Biochemist: A tyrosine on a loop stands out in this otherwise helical site. The target is a four helix bundle protein from unclassified Chloroflexota: MPFRFEGLEIWHKAREFSAHIYEVTAKFPQHELYGLANQMNRASNAVALLIAEGAGLDTNALFNHRLGLAVGETFEVVSGSFLALDRKYLTAEKQAEIYEWGDELARKINAFRNTLR

The binder is a nanobody, numbered sequentially, which starts as: QVQLVESGGRLVQTGGSLRLSCAASGDTFSIYLMGWFRQAPGKEREFVAAIMFIIDKTYYADSVAGRFTISRDNAKNTVALQMNSLKPEDTAIYYCAAPLLTYSSRDDIYWGQGTQVTVSS

Modelled complex:
Amino acid sequence: MPFRFEGLEIWHKAREFSAHIYEVTAKFPQHELYGLANQMNRASNAVALLIAEGAGLDTNALFNHRLGLAVGETFEVVSGSFLALDRKYLTAEKQAEIYEWGDELARKINAFRNTLR
Amino acid sequence: QVQLVESGGRLVQTGGSLRLSCAASGDTFSIYLMGWFRQAPGKEREFVAAIMFIIDKTYYADSVAGRFTISRDNAKNTVALQMNSLKPEDTAIYYCAAPLLTYSSRDDIYWGQGTQVTVSS
Repeated sequence: MPFRFEGLEIWHKAREFSAHIYEVTAKFPQHELYGLANQMNRASNAVALLIAEGAGLDTNALFNHRLGLAVGETFEVVSGSFLALDRKYLTAEKQAEIYEWGDELARKINAFRNTLR
Repeated sequence: QVQLVESGGRLVQTGGSLRLSCAASGDTFSIYLMGWFRQAPGKEREFVAAIMFIIDKTYYADSVAGRFTISRDNAKNTVALQMNSLKPEDTAIYYCAAPLLTYSSRDDIYWGQGTQVTVSS
């Protein structure tokens, strides 16, 4: 039987987002591997992990709190993409793509949170 | 709650080979990247090599590319650094390092205690 989180669109979108961020950060200079690249990778993974963890909690209030943290991690990734753009690790086109993915993901997570009220 | 333990450092002659090992224990499911840094006396700690588990990609500092090979043993949560064609400038304490895969905003990195490599001329 699949886990509850496997049925959540936001979990699947978070997985896709994280996979994309890893591909982007893999092209960063090696000196960022334990720095900015790591920060963005951790935050991107945390989105999916927080959604999955929240889906296993006993109450909608606990789930909603975890989803709020997931939105925060999504924001951290987008913020990191601006820092990466400033350092010229990625193009403006790639940064805009990350911005749009993150914005859409955060909006979908927040929309889902409204259903838990 | 991750512990990293390095082993294999010793004295070797120029041109020799040496294999370092780093074993991870504890909540190792959170590890997505493991790597090696080194610090020579009077110098800053510098990156040597790393392997990213998710995409199975390896990274090497220019100074060791072609001479060092990083690999992992999936059965033991162990990462190895094979060092060939060793030079006196490779003399350093080698540290294993793994970043935390958490949803905290802290960017903590777990470090081993280090293992000494000495390359004699």

How do they meet?

Structural biologist: Every structure and binding outcome here is computed, and none is measured. Binder Leu33, Gly35, Phe37, Ala97, Pro99 and Ile109 surround that tyrosine, target Tyr34. CDR2 lies against target Tyr22, Ala26 and Gln30, while CDR3 reaches past target Arg42. Each trial is compared with the template, the best design so far.

Biochemist: What does F53L+I55V+L100R do?

Structural biologist: The modelled interface deteriorates sharply, leaving no reliable pose. Binder Phe53 has no steady contact, and Ile55 and Leu100 only graze target Ala26 and Arg42. An arginine near Arg42 might be repelled.

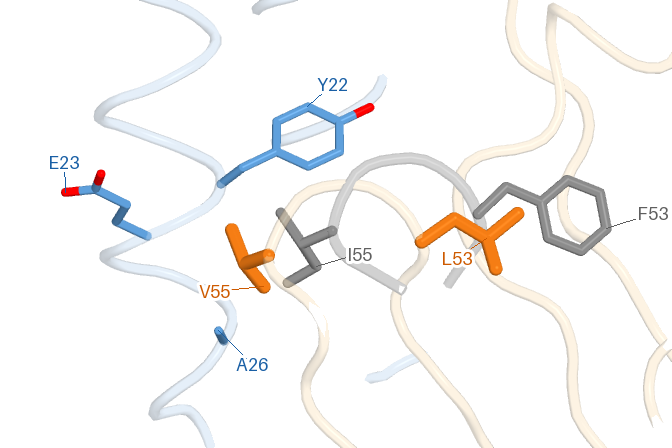
I55V and F53L near target Tyr22, Glu23 and Ala26, with old side chains gray, new ones orange and target residues blue. These views use one predicted model apiece and draw its polar contacts as dashes; only those that persist from model to model count as bonds in the text.

Biochemist: And Y32H+Y103T+D107G?

Structural biologist: That is a far better predicted binder, and becomes the template. In CDR3, Thr103 gives up tyrosine's hydrogen bond to target Glu53 but packs against Ala46, Leu49 and Leu50. Gly107 sheds aspartate's bonds to target Gln39 and Arg42, along with a possible repulsion from Glu76. In CDR1, His32 touches less than tyrosine, while binder Thr102 gains a backbone hydrogen bond to Arg42. Smaller side chains may let CDR3 settle, though no mutation earns the credit alone.

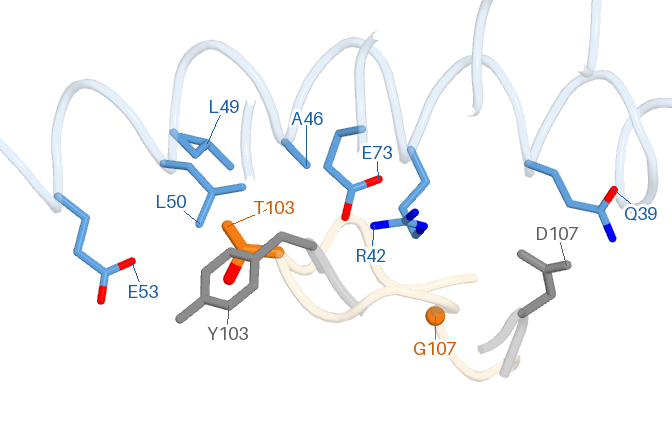
Y103T and D107G near target Gln39, Arg42, Leu49 and Glu53.

Biochemist: How about G35P+Y59P+S104T?

Structural biologist: It is predicted to be strongly deleterious, with no dependable pose. Binder Gly35 and Ser104 make backbone hydrogen bonds to target Tyr34 and Arg42, and Tyr59 rests on target Gln30 and Leu33. Proline lacks a backbone NH and could distort either strand.

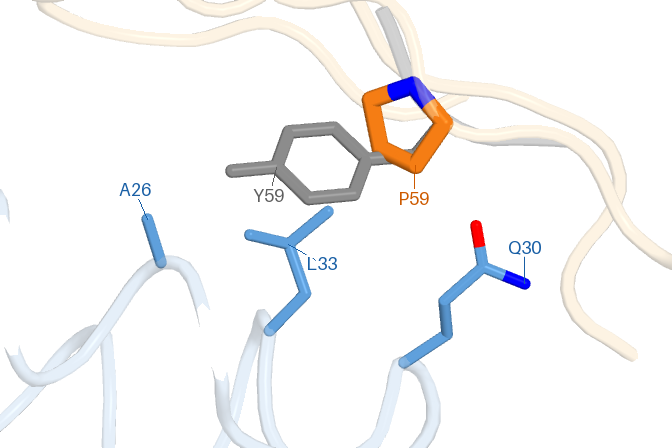
Y59P, laid onto the earlier design's pose, beside target Ala26, Gln30 and Leu33.

Biochemist: Next comes A98P+L101F+T103N.

Structural biologist: A much poorer predicted binder, it finds no convincing placement. Binder Ala98 brushes target Tyr34, Leu101 lies on Arg42, and Thr103 meets a nonpolar patch. Asparagine may suit that patch badly, or proline may bend CDR3.

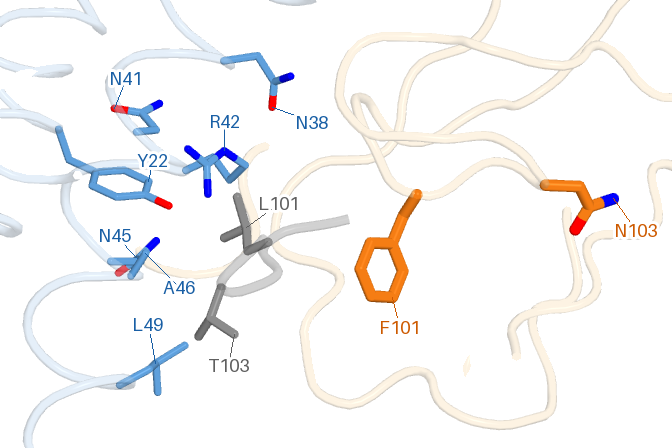
T103N and L101F, laid onto the earlier design's pose, near target Arg42, Ala46 and Leu49.

Biochemist: What happens with L33Y+A97V+G107H?

Structural biologist: These are predicted to destabilize the complex severely, and the pose becomes uncertain. All three add bulk. Binder Leu33 and Ala97 already press against target Tyr34, so crowding is plausible.

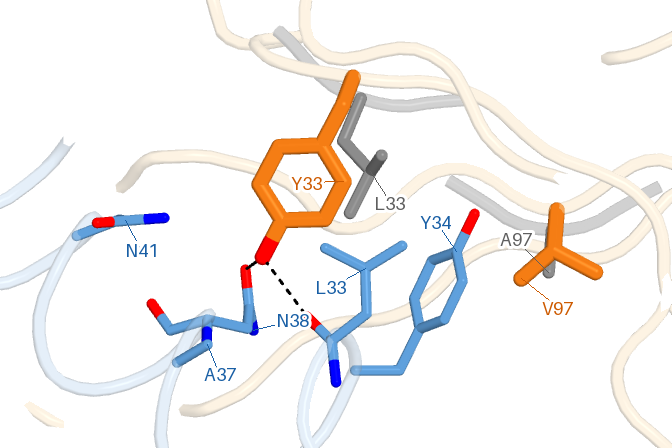
L33Y and A97V near target Leu33, Tyr34 and Asn38.

Biochemist: And P99I+L101Y+S104I?

Structural biologist: The modelled interface deteriorates greatly, beyond any trustworthy pose. Binder Pro99 fits against target Tyr34 and Asn38, while Leu101 and Ser104 engage Arg42. Without proline's rigid ring, CDR3 may lose its shape.

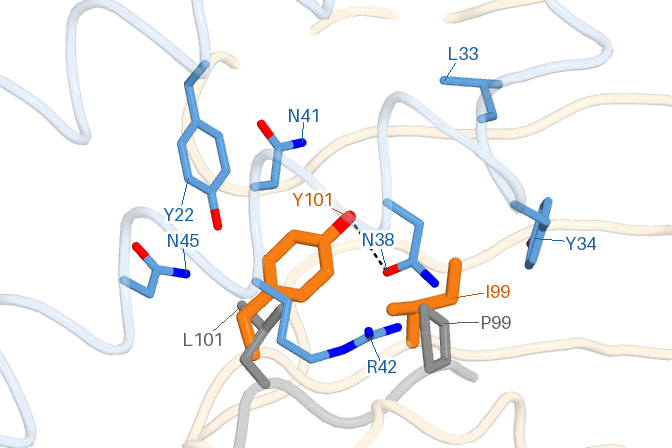
L101Y and P99I near target Tyr34, Asn38 and Arg42.

Biochemist: What about H32Y+P99A+T103Y?

Structural biologist: The set is predicted to be highly deleterious and yields no credible pose. It restores two starting tyrosines, replacing His32's light touch on target Tyr22 and Thr103's nonpolar packing. Alanine also offers target Tyr34 and Asn38 less surface than proline.

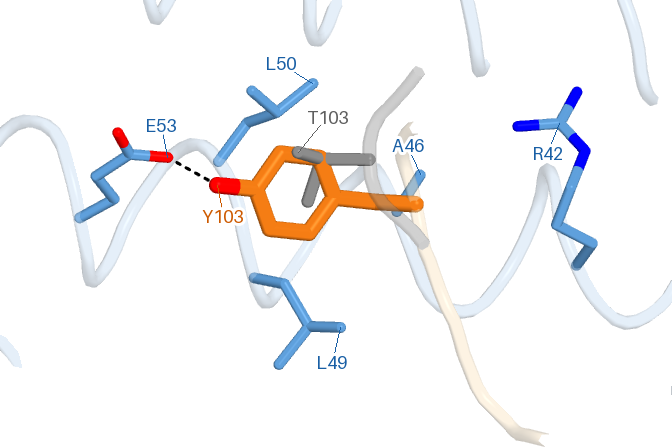
T103Y near target Ala46, Leu49, Leu50 and Glu53.

Biochemist: And H32Y+M52R+T103Y?

Structural biologist: This is a far poorer predicted binder. The two tyrosines regain hydrogen bonds to target Asn38 and Glu53. However, binder Arg52 leans on target Ala26 where methionine meets Tyr22, and binder Ile54 also loses Tyr22. Uncovering that ring may outweigh the added bonds.

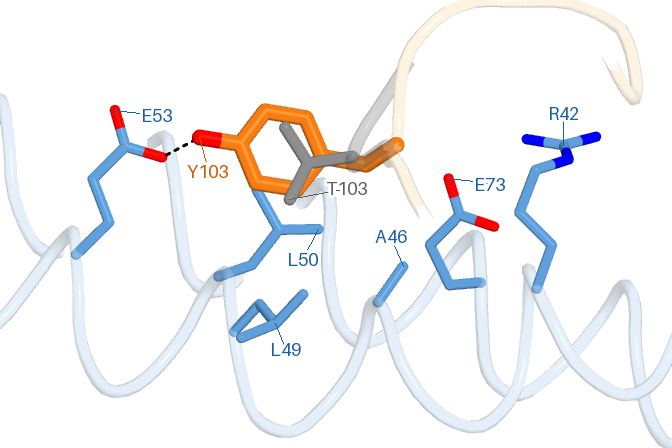
T103Y beside target Leu49, Leu50 and Glu53.

Biochemist: How does Y59I+P99T+T103Q fare?

Structural biologist: It is predicted to destabilize the complex greatly. Binder Ile59 and Thr99 keep the old packing, and Thr99 and His32 add hydrogen bonds to target Asn38. But Gln103 retains only Leu50 of the target's nonpolar patch, and binder Leu101, Thr102 and Ser104 all release Arg42, which may be the main cost.

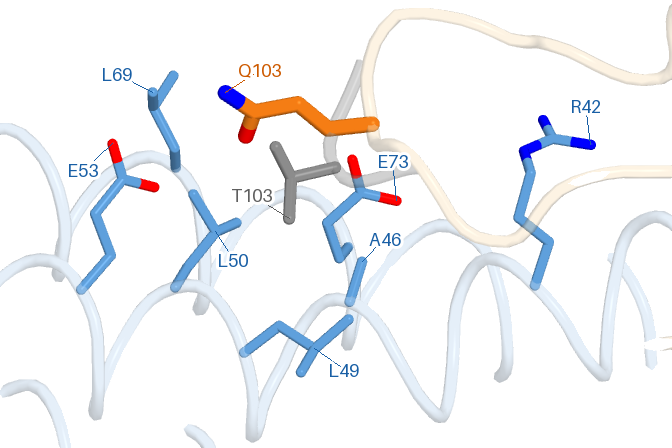
T103Q near target Arg42, Ala46, Leu49 and Leu50.

Biochemist: Now G35A+L101K+G107R?

Structural biologist: The modelled interface deteriorates badly, and no firm pose emerges. Binder Leu101 and Gly107 border target Arg42, so the new positive charges could be repelled. Ala35 also adds a methyl group where the binder's backbone meets target Tyr34.

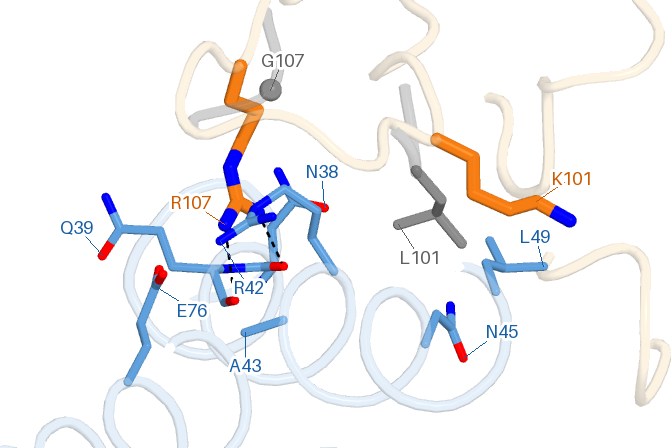
G107R and L101K near target Gln39, Arg42 and Glu76.

Biochemist: What of Y59I+P99L+L101V?

Structural biologist: A much poorer predicted binder results, its placement unresolved. The changes stay nonpolar, but reshape the packing on target Gln30, Leu33, Tyr34 and Arg42. Hydrophobicity alone seems insufficient.

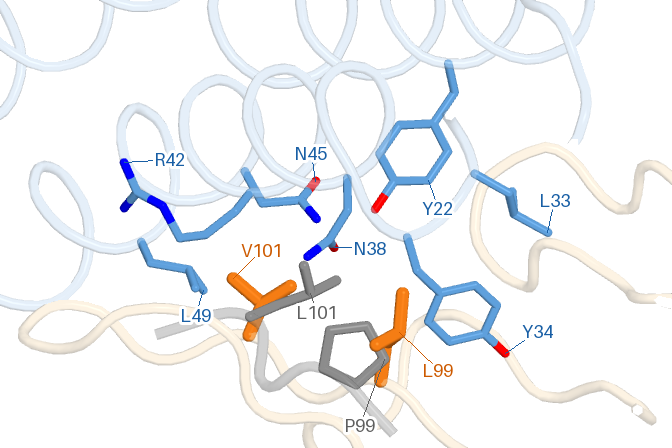
L101V and P99L near target Tyr34, Asn38 and Arg42.

Biochemist: And M52N+I54V+I55V?

Structural biologist: The modelled interface improves, and this becomes the template. In CDR2, Asn52 only skims target Tyr22, which methionine packs against. Val54 keeps that ring covered, and Val55 goes from glancing contact to packing on Tyr22 and Glu23. Binder Tyr59 gains a hydrogen bond to the target's Ala26 backbone. The trimmed loop may sit closer to the helix.

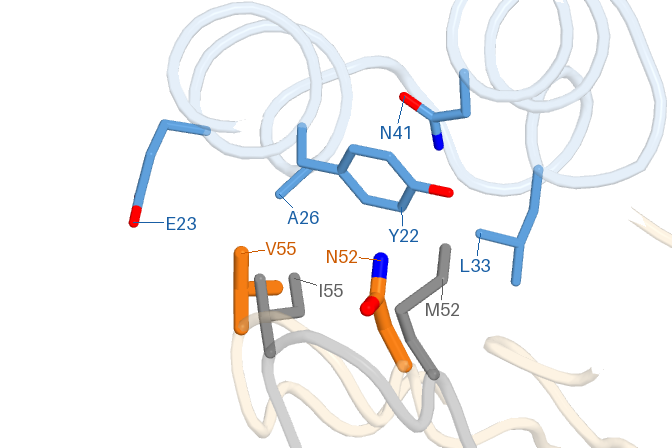
I55V and M52N near target Tyr22, Glu23 and Ala26.

Biochemist: Then V55T+A97Q+L100Q?

Structural biologist: These are predicted to be very deleterious, without a reliable pose. Threonine puts a hydroxyl where binder Val55 meets target Tyr22, and Gln97 may be too long for alanine's place against Tyr34. Leu100 has only slight contact with target Arg42 to lose.

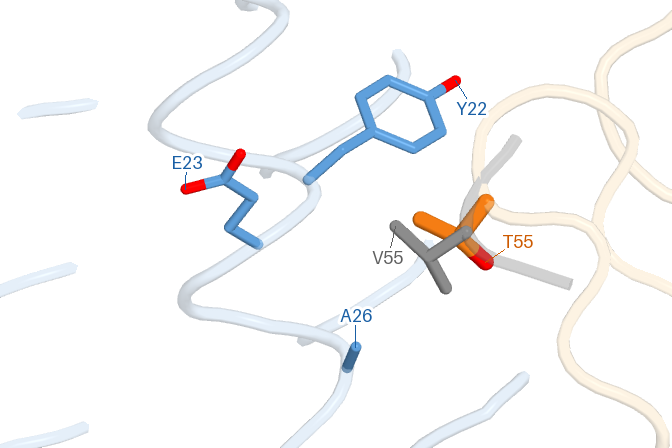
V55T beside target Tyr22, Glu23 and Ala26.

Biochemist: What does P99V+S105K+R106N do?

Structural biologist: It is predicted to destabilize the complex markedly. Binder Val99 keeps proline's partners, while Asn106 loses arginine's slight contact. Lys105 forms salt bridges with target Glu73 and Glu76 but sits near Arg42, which serine merely brushes. The backbone bond to Arg42 shifts from binder Thr102 to Thr103. Repulsion or a rearranged loop may cancel the electrostatic gain.

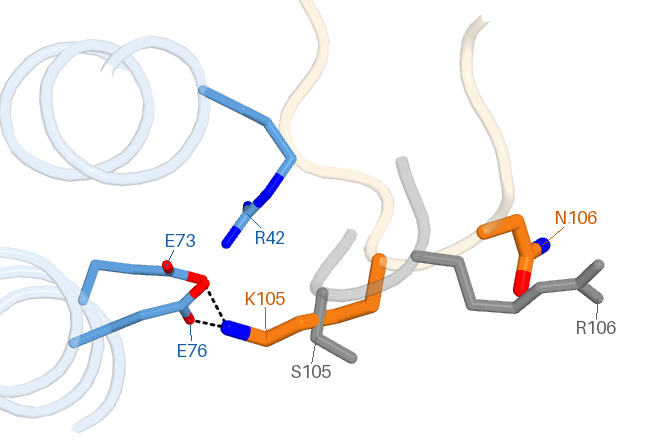
S105K and R106N near target Arg42, Glu73 and Glu76.

Biochemist: And N52V+K57Y+R106Y?

Structural biologist: The predicted binder is far poorer and has no settled pose. Binder Asn52 and Arg106 make only light contacts, but Lys57 hydrogen-bonds to the target's Ala26 backbone, a bond that a rigid tyrosine may not reproduce.

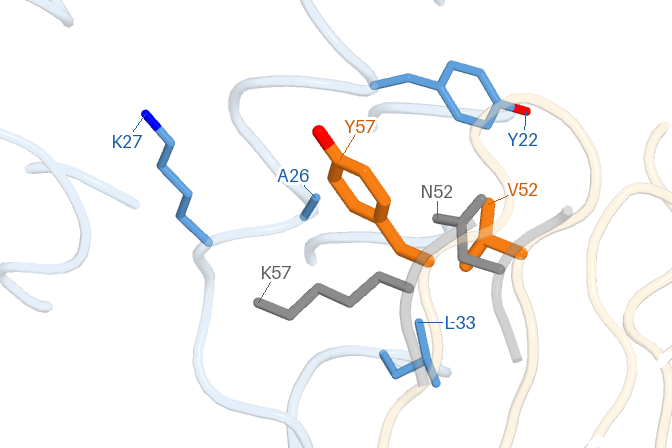
K57Y and N52V near target Tyr22, Ala26 and Lys27.

Biochemist: How about V54L+P99I+T102S?

Structural biologist: The modelled interface deteriorates steeply, and the pose is doubtful. Leu54 alters the binder's fit on target Tyr22, and serine could in principle keep Thr102's backbone bond to Arg42. Losing binder Pro99 beside target Tyr34 is again a suspect.

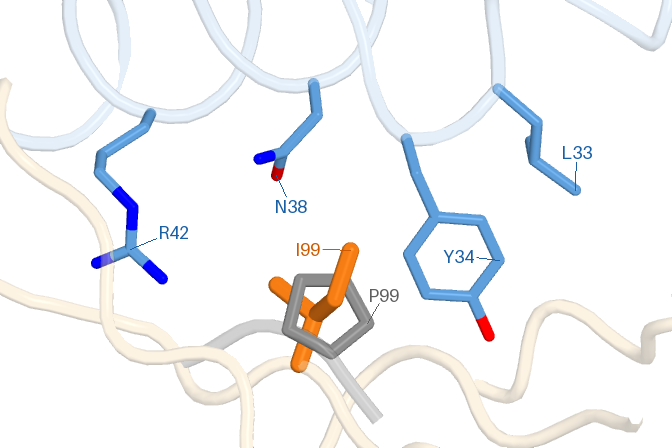
P99I near target Tyr34, Asn38 and Arg42.

Biochemist: And H32Y+V54I+P99A?

Structural biologist: They are predicted to be strongly deleterious. Binder Tyr32 trades histidine's hydrogen bond to target Tyr22 for bonds to Asn38 and Asn41, and Ile54 keeps valine's packing. Yet Ala99 no longer reaches Asn38, and binder Val55, Thr102 and Thr103 each lose a contact. The missing proline may loosen CDR3.

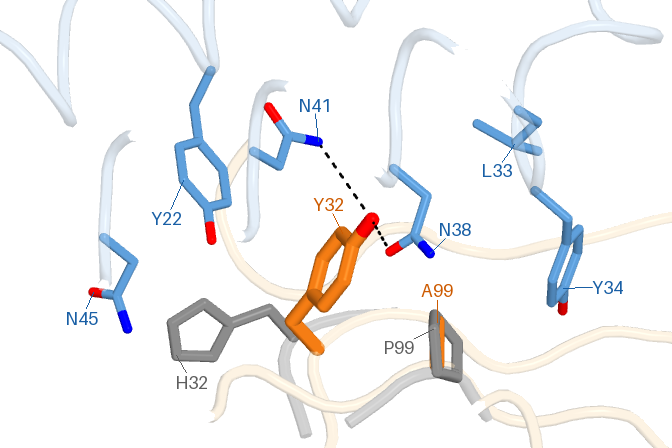
H32Y and P99A near target Tyr22, Tyr34, Asn38 and Asn41.

Biochemist: What happens with H32Y+L100S+S104G?

Structural biologist: The combination is predicted to be beneficial and becomes the template. Binder Tyr32 makes the same contacts as in the previous trial, so those alone cannot explain it. Here Pro99 stays, Ser100 swaps leucine's glancing touch on target Arg42 for a backbone hydrogen bond to Asn38, and Leu101 gains packing on Asn41. Binder Gly104 and Thr102 lose their bonds to Arg42, and Val55 and Thr103 lose some packing. A firmer hold on the two asparagines may compensate.

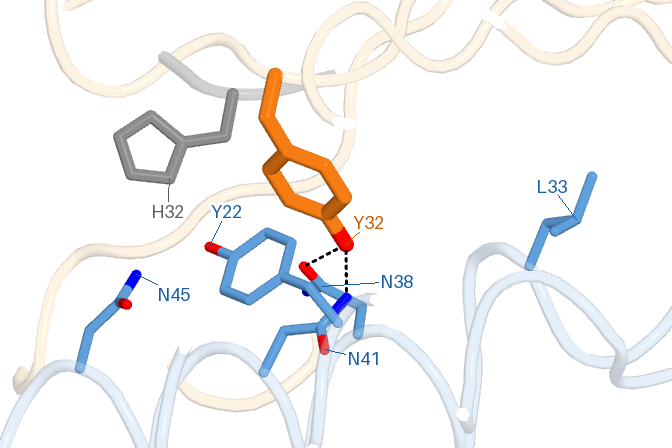
H32Y beside target Tyr22, Asn38 and Asn41.

Biochemist: And L33M+G35A+N52S?

Structural biologist: That is predicted to destabilize the complex severely, leaving no dependable pose. Binder Asn52 just grazes target Ala26, but binder Leu33 and Gly35 both meet target Tyr34. A longer chain and an extra methyl may disturb that fit.

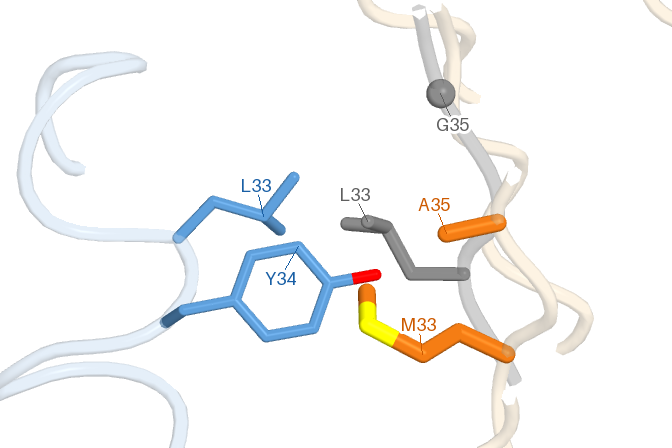
L33M and G35A beside target Leu33 and Tyr34.

Biochemist: Which design is best overall, and what does this target want?

Structural biologist: The best carries M52N+I54V+I55V+L100S+Y103T+S104G+D107G, with Tyr32 restored. It is a far better predicted binder than the start, with a confidently modelled interface: QVQLVESGGRLVQTGGSLRLSCAASGDTFSIYLMGWFRQAPGKEREFVAAINFVVDKTYYADSVAGRFTISRDNAKNTVALQMNSLKPEDTAIYYCAAPSLTTGSRGDIYWGQGTQVTVSS

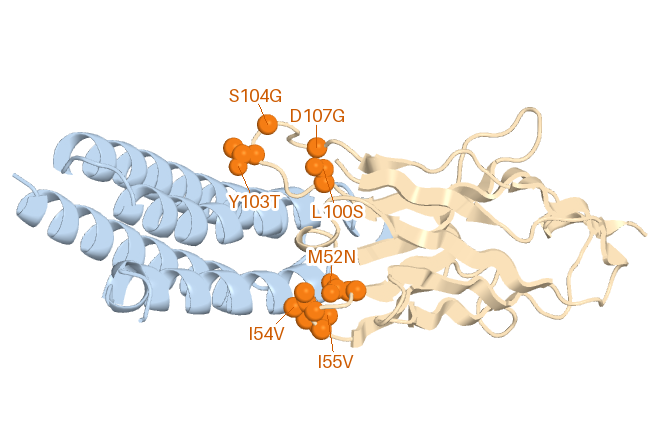
The final complex, with target pale blue, binder pale orange and side chains that differ from the start as orange spheres.

Structural biologist: The predictions favor enclosing target Tyr34 with binder Leu33, Phe37 and Ile109, small Gly35 and Ala97 for backbone hydrogen bonds, and rigid Pro99. Binder Phe47 and Tyr59 supply aromatic cover for target Gln30 and Leu33, while Lys57 and Tyr59 donate hydrogen bonds to the Ala26 backbone. Compact valines at binder positions 54 and 55 suit target Tyr22, Glu23 and Ala26. Binder Tyr32 and the Ser100 backbone serve the target's asparagines, Leu101 packs on Asn41 and Arg42, and Arg106 pairs with Glu76 despite lying near Arg42.

They also favor small residues at binder positions 103, 104 and 107. They disfavor replacing Pro99, adding bulk around target Tyr34 and bringing further positive charge toward Arg42, although each lesson is an inference from mutations that come in groups.